Scientist: This site poses a mixed chemical problem: charged side chains lie among hydrophobic ones and glycine-containing loops, so a binder has to bury greasy surface without stranding polar groups. The target is a COG4315 family predicted lipoprotein, possibly one domain of it, and the binder is a nanobody, numbered sequentially along its chain.

Target: MEETPAGFTLTTADTELGEVIVDADGNVVYHFDKDTQGADASACAGECATKWPAVPADADVELDGVSGETGTITGVDGEDQLTLNGWPLYYFAGDTEAGMTAGQGLMDVWWVLDPAGEPVH

Starting nanobody: EVQLLESGGGLVQPGGSLRLSCAASGRAVSEFDMAWFRQAPGKERELVSEIETDGGLYYADSVKGRFTISRDNSKNTLYLQMNSLKPEDTAVYYCNALLFVNLVASEYWGQGTLVTVSS

Predicted complex (target, then binder):
């Protein structure tokens, strides 16, 4: 019988920025420089959260080709948000197709992540 | 199209004040997230302050309590009031505007205005 686990996967994809972290659908995830590592709250609230939706935290996060420690905070909408190495993760609403990195470098504070979970500059 | 023009830079003594202006054309300043950045010689450009379309404000720790960002819709202009200036504030200051419409982000930069804080 085929296993169909409920869960969320972070994996990697090759992009023009190198190998970066994506979700299972190929959506790129972002680091936000205004956050505080290990804090229990996101610094991205209000209109920020509309443009940069939180990556949801799932009970069973799987890492495929990604190293680091996952965690959870309560996002600004009251729902659980995934962290990697204590940093909250985000999507960019302008990334309308898998593999897009349109959020990279915006306002000099939004960065894609390499497979070790480090922001790519 | 959209253009941003900074002005108001100059030479000022420590403890002095300046007000920077960023005149926008092509679109109303109320449609953008707008920000001031600065770049000192040999350093990376850094975010100084931001005002979002919904009025949300941000200040870098190094300028909190000394700088005030605001905008005047009737003049289509963004301002940065800089008080209690220090030599460390010496930099080229850039106006930045981010437009996010129909899931497309467009970012616009001015040419910069030089602020020198020196005795």
């Amino acid at each position: 019988m085929e296993e169909t686990p409920a869960g969320f996967t972070l994996t990697t994809a090759d992009t023009e920025l190198g190998e970066v972290i994506v979700d299972a659908d190929g959506n790129v995830v972002y680091h936000f420089d205004k956050d505080t590592q290990g804090a229990d709250a996101s610094a991205c609230a209000g209109e920020c959260a509309t443009k940069w939706p939180a990556v949801p935290a799932d009970a069973d996060v799987e890492l495929d080709g990604v190293s680091g420690e996952t965690g959870t905070i309560t996002g600004v909408d009251g729902e659980d948000q995934l962290t990697l190495n204590g940093w909250p993760l985000y999507y960019f609403a302008g990334d309308t197709e898998a593999g897009m990195t349109a959020g990279q470098g915006l306002m000099d504070v939004w960065w894609v992540l390499d497979p070790a979970g480090e922001p790519v500059h | 199209e959209v253009q941003l023009l900074e002005s108001g830079g100059g030479l000022v003594q420590p403890g002095g004040s300046l007000r920077l202006s960023c005149a926008a054309s092509g679109r109303a300043v109320s449609e953008f997230d707008m920000a001031w950045f600065r770049q000192a010689p040999g350093k990376e450009r850094e975010l100084v302050s931001e005002i979002e379309t919904d009025g949300g404000l941000y200040y870098a720790d190094s300028v909190k309590g000394r700088f005030t960002i605001s905008r005047d819709n009737s003049k289509n202009t963004l301002y940065l009031q800089m008080n209690s200036l220090k030599p460390e504030d010496t930099a080229v200051y850039y106006c930045n505007a981010l437009l996010f419409v129909n899931l497309v982000a467009s970012e616009y930069w001015g040419q910069g205005t030089l602020v020198t804080v020196s005795s």

Colleague: All the structures and binding effects here are computed; none is a laboratory measurement.

Scientist: Is p.Phe100Met, in CDR3, predicted to make the nanobody stickier?

Colleague: No, less sticky. Phe100 rests against the target's Lys51, Phe92, Ala93 and Gly94, whereas the methionine candidate finds no reliable pose. A flexible chain probably fits there less well than a flat ring. The starting design remains the incumbent, our best so far.

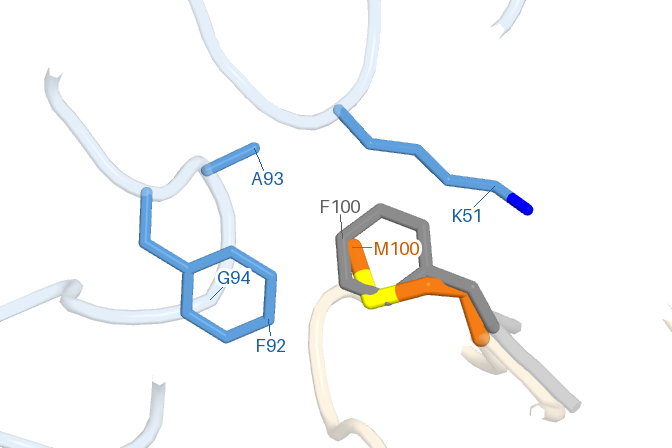
The p.Phe100Met replacement beside target Lys51, Phe92, Ala93 and Gly94, with the old side chain gray, the new orange and the target's residues blue. Only one of the repeated predictions is pictured each time, with dashes for its possible hydrogen bonds; the text goes by what most predictions agree on, which may be fewer bonds.

Scientist: Is the candidate with p.Glu50Val in CDR2 and p.Asn96Tyr in CDR3 expected to bind worse?

Colleague: No, far better, and both replacements carry forward. Val50 gives up a salt bridge to target Lys34 but still touches target Met107. Where Asn96 only grazed that methionine, Tyr96 lies against it and hydrogen-bonds to its backbone. That plausibly outweighs the lost bridge, though the pair cannot be separated.

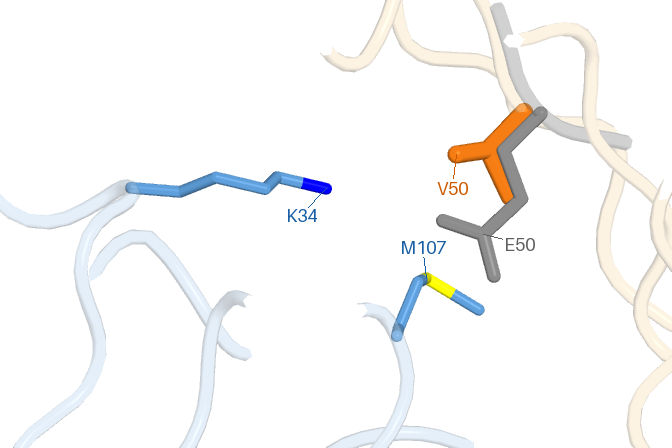
The p.Glu50Val replacement with target Lys34 and Met107.

Scientist: With p.Leu98Val and p.Leu103Ile in CDR3, is the modelled binder stronger or weaker than the incumbent?

Colleague: Much weaker, with no dependable pose. Leu98 brushed target Leu106 and Met107, and Leu103 leaned on target Thr96. Both newcomers branch nearer the backbone, which might disturb the loop.

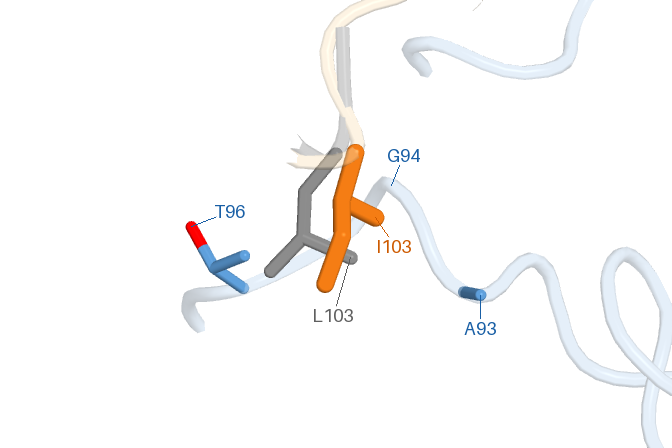
The p.Leu103Ile replacement near target Ala93, Gly94 and Thr96.

Scientist: Do p.Tyr58Asp in CDR2 and p.Glu107Phe in CDR3 give better predicted affinity?

Colleague: No, far poorer, and the placement becomes uncertain. Tyr58 lay against target Lys34, while the binder's Glu107 touched target Leu106 and hydrogen-bonded to the Met107 backbone. Losing either the ring or the polar side chain could matter.

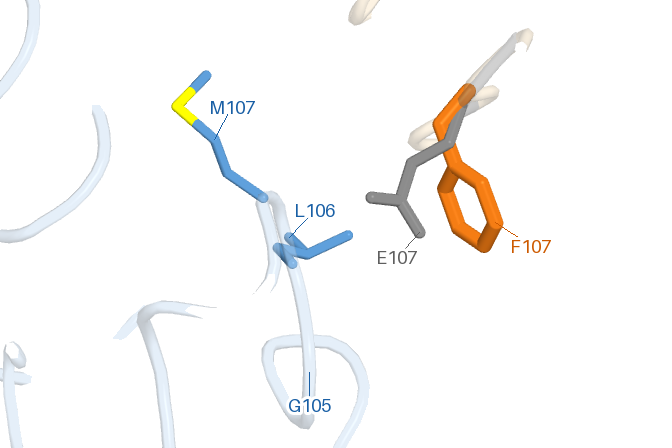
The p.Glu107Phe replacement, laid onto the earlier pose, near target Gly105, Leu106 and Met107.

Scientist: Does p.Phe100Asp weaken or strengthen the computed grip?

Colleague: It weakens it greatly, leaving no trustworthy pose. Aspartate might seem a partner for target Lys51, but it probably cannot replace the ring's cover over Phe92, Ala93 and Gly94, and burying a charge is costly.

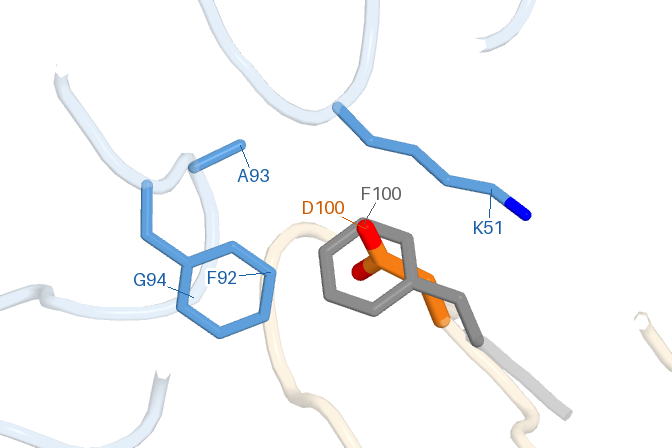
The p.Phe100Asp replacement beside target Lys51, Phe92, Ala93 and Gly94.

Scientist: How does p.Val50Tyr with p.Tyr96Trp stack up against the incumbent on predicted binding?

Colleague: Far behind, without a convincing pose. Both old residues touched target Met107, so enlarging them together may crowd it. Tryptophan also lacks tyrosine's hydroxyl.

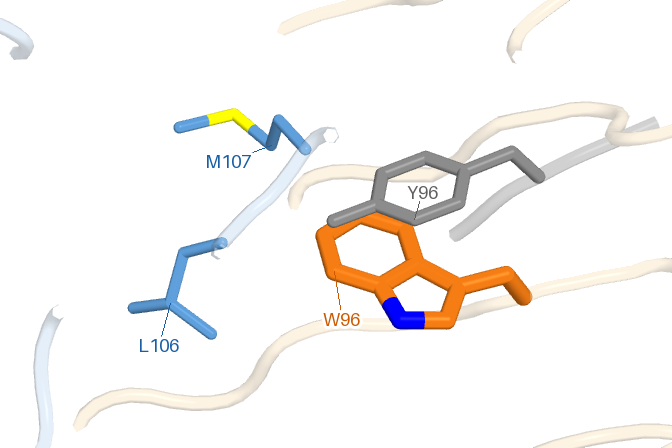
The p.Tyr96Trp replacement near target Leu106 and Met107.

Scientist: Do p.Val50Glu and p.Leu103Arg make the modelled binder stickier?

Colleague: Yes, stickier, and this becomes the incumbent. Glu50 restores the salt bridge to target Lys34 while still touching Met107. Arg103 keeps leucine's contact with target Thr96 and adds a hydrogen bond to the Ala93 backbone. Either polar gain may contribute.

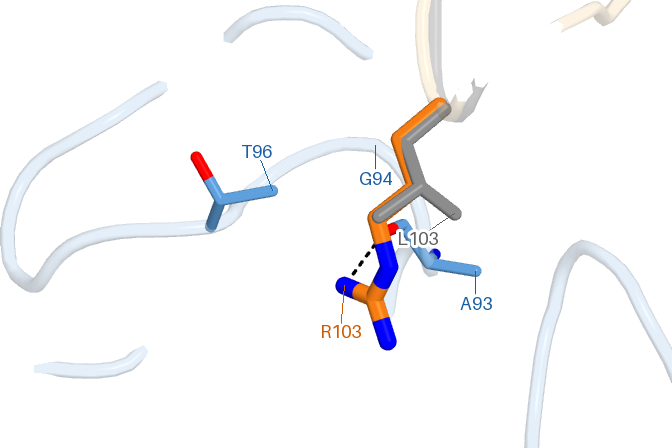
The p.Leu103Arg replacement near target Ala93, Gly94 and Thr96.

Scientist: Is the candidate with p.Asp54Ser in CDR2 and p.Tyr96His expected to bind worse?

Colleague: Yes, worse. Ser54 still hydrogen-bonds to target Glu47 and removes aspartate's clash of charge with it, but the binder's Glu52 now sits near Glu47 instead. His96 touches target Met107 without tyrosine's hydrogen bond. The repulsion seems merely relocated, while an anchor is lost.

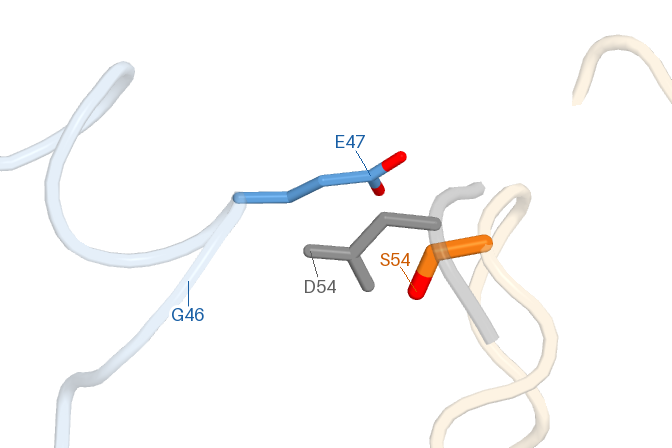
The p.Asp54Ser replacement beside target Gly46 and Glu47.

Scientist: Do p.Asp54Arg and p.Leu98Tyr yield a stronger or a weaker predicted binder?

Colleague: A much weaker one. Arg54 hydrogen-bonds to target Glu47 but forms no salt bridge, and the binder's Glu52 again approaches that acid. Position 98 trades target Met107 for Lys51 and Leu106, and Tyr96 loses its hydrogen bond, perhaps displaced by the extra ring.

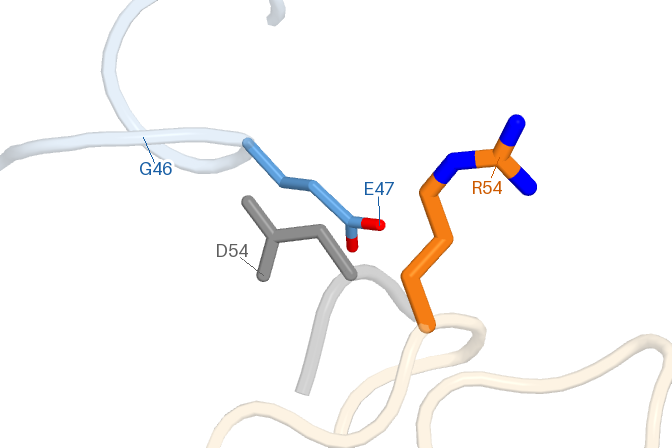
The p.Asp54Arg replacement beside target Gly46 and Glu47.

Scientist: Do p.Tyr96Asn and p.Arg103Lys improve computed affinity?

Colleague: No, it is far poorer. The new residues still touch target Met107 and Thr96, but the hydrogen bonds to the Met107 and Ala93 backbones both vanish. A new contact between the binder's Trp109 and target Asp108 evidently does not compensate.

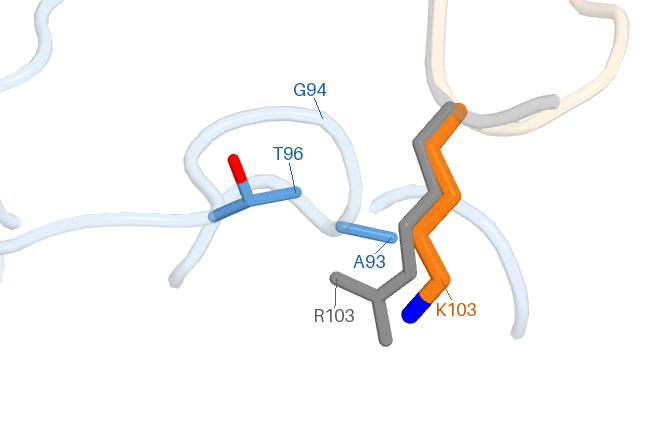
The p.Arg103Lys replacement near target Ala93, Gly94 and Thr96.

Scientist: What do p.Glu52Leu in CDR2 and p.Ala105Val in CDR3 do to the predicted grip?

Colleague: They weaken it greatly. Glu52 skimmed target Ala45 and Cys48, while leucine has no lasting contact. Val105 adds target Phe92 to alanine's contact with Leu106, but the binder's Glu107 loses its hydrogen bond to the Met107 backbone. The added bulk may nudge the loop out of position.

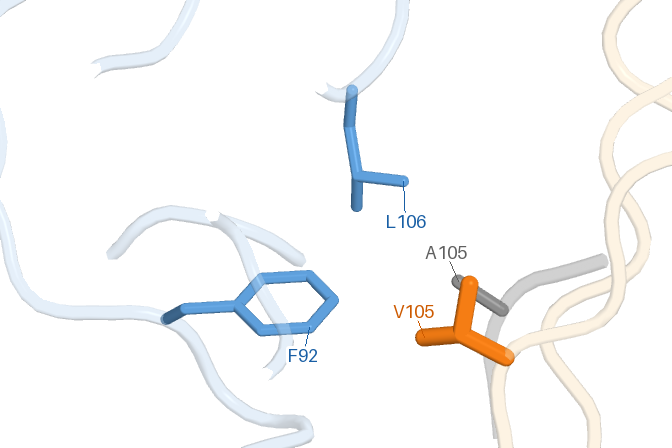
The p.Ala105Val replacement beside target Phe92 and Leu106.

Scientist: Where does p.Tyr96Asp with p.Phe100Asp stand on modelled binding?

Colleague: Far behind the incumbent, with no settled pose. Acids replace the rings that covered target Met107 and the Phe92 patch, both largely nonpolar. The replacement at 100 was already very damaging alone.

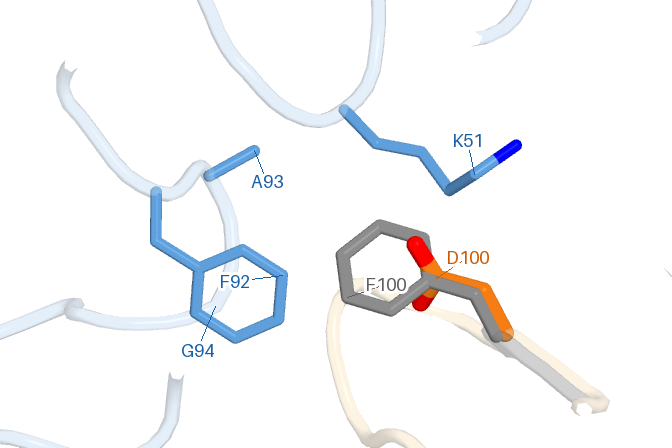
The p.Phe100Asp replacement, laid onto the earlier pose, beside target Lys51, Phe92, Ala93 and Gly94.

Scientist: Are p.Asp54Pro and p.Arg103Gly predicted to make it stickier?

Colleague: No, far less sticky, and no pose is credible. The old side chains hydrogen-bonded to the backbones of target Glu47 and Ala93. Neither newcomer has a side chain able to do that, and proline may kink one loop while glycine loosens the other.

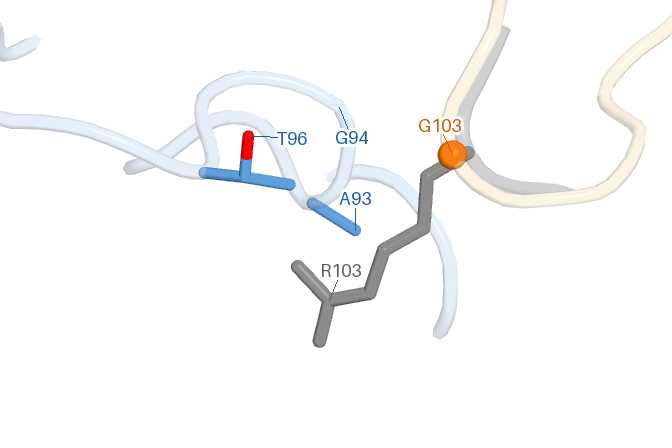
The p.Arg103Gly replacement near target Ala93, Gly94 and Thr96.

Scientist: Is the p.Tyr58Trp candidate expected to bind worse?

Colleague: No, better, so it becomes the incumbent. Tryptophan lies against target Lys34 as tyrosine did, and its broader ring may suit lysine's long chain and positive tip. Elsewhere, framework Leu47 gains contact with target Met107, and the binder's Asp54 is no longer in charge conflict with target Glu47.

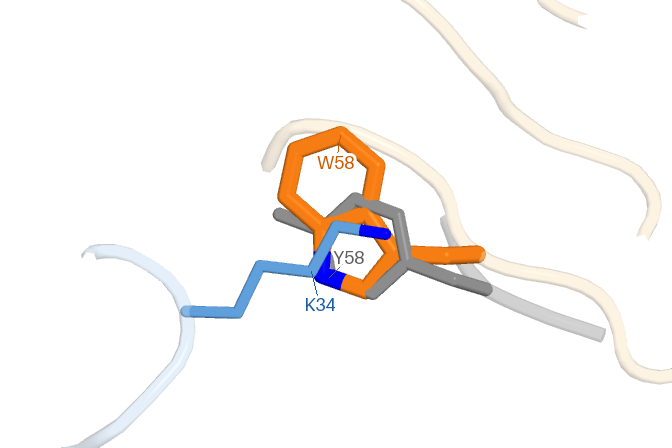
The p.Tyr58Trp replacement beside target Lys34.

Scientist: Is the predicted binder stronger or weaker with p.Glu50Met and p.Arg103Lys?

Colleague: Much weaker. Contacts with target Met107 and Thr96 survive, but the Lys34 salt bridge and Ala93 hydrogen bond go. Lysine keeps arginine's charge, yet again misses that bond, perhaps for lack of reach.

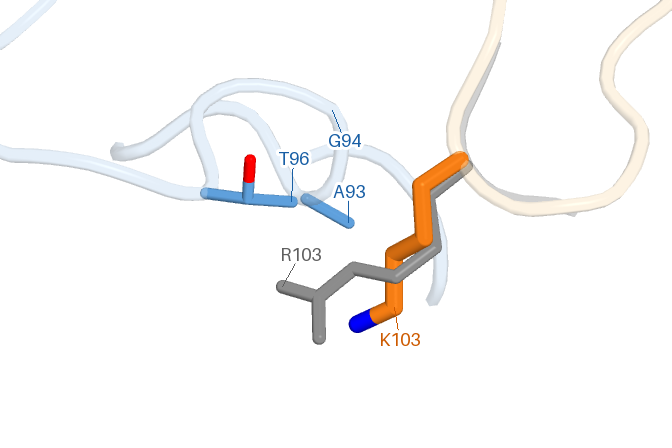
The p.Arg103Lys replacement near target Ala93, Gly94 and Thr96.

Scientist: Do p.Glu52Tyr and p.Tyr96Leu give better computed affinity?

Colleague: No, far poorer. Position 52 goes from a glancing contact to a hydrogen bond with target Lys34. However, Leu96 touches target Met107 without bonding to its backbone, and the binder's Leu47 loses that methionine. Those losses probably outweigh the gain.

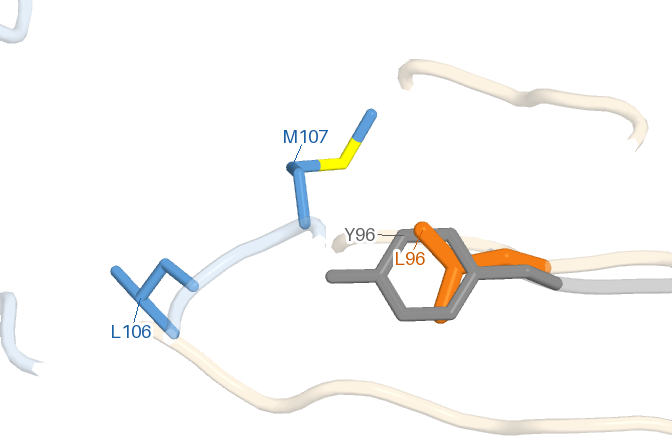
The p.Tyr96Leu replacement near target Leu106 and Met107.

Scientist: Do p.Glu50Lys and p.Thr53Ser, both in CDR2, weaken or strengthen the modelled grip?

Colleague: They weaken it greatly, and the pose moves. Lys50 still touches target Met107, but the Lys34 salt bridge is gone, and two positive charges would likely repel. Ser53 only grazes target Glu47 and Lys51, much as threonine grazed Glu47, and the binder's Leu47 again loses Met107.

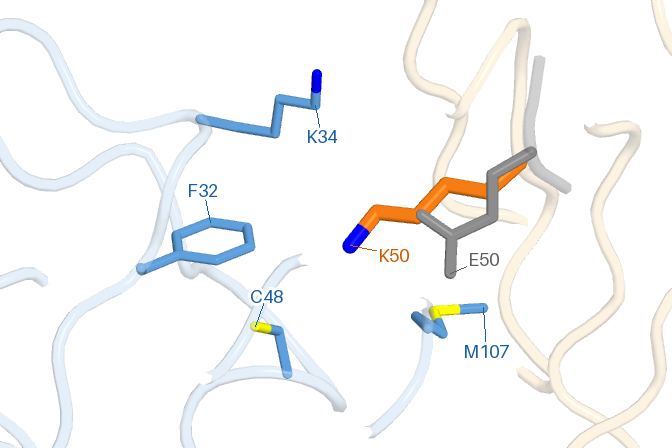
The p.Glu50Lys replacement with target Phe32, Lys34, Cys48 and Met107.

Scientist: Which design comes out best overall?

Colleague: The one carrying p.Tyr58Trp, p.Asn96Tyr and p.Leu103Arg, with Glu50 restored. It is predicted to bind far better than the starting design, with a confidently modelled interface.

Final nanobody: EVQLLESGGGLVQPGGSLRLSCAASGRAVSEFDMAWFRQAPGKERELVSEIETDGGLWYADSVKGRFTISRDNSKNTLYLQMNSLKPEDTAVYYCYALLFVNRVASEYWGQGTLVTVSS

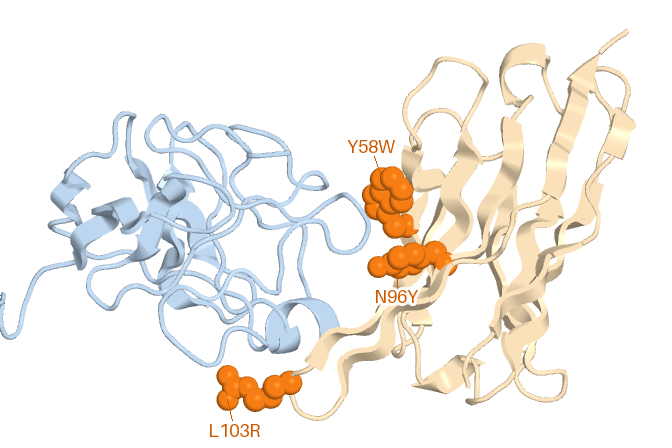
The whole final complex, with the target pale blue, the binder pale orange and side chains that differ from the start as orange spheres.

Scientist: So what does this target want from a binder?

Colleague: The predictions favor enclosing target Met107 with the binder's Phe37, Leu47, Glu50, Tyr96 and Leu98, while Tyr96 and Glu107 hydrogen-bond to its backbone. They favor phenylalanine at 100 over the target's Phe92 patch, arginine at 103 reaching the Ala93 backbone, and an acid at 50 with a broad ring at 58 for target Lys34. Salt bridges from the binder's Asp33 to Lys51 and Arg45 to Asp108 also belong to the interface, though no replacement probes them.

The single replacements argue against methionine or aspartate at 100. Paired ones suggest, less firmly, avoiding a positive charge at 50, extra bulk at 98 or 105, and any side chain at 96 or 103 that keeps the contact but drops the hydrogen bond.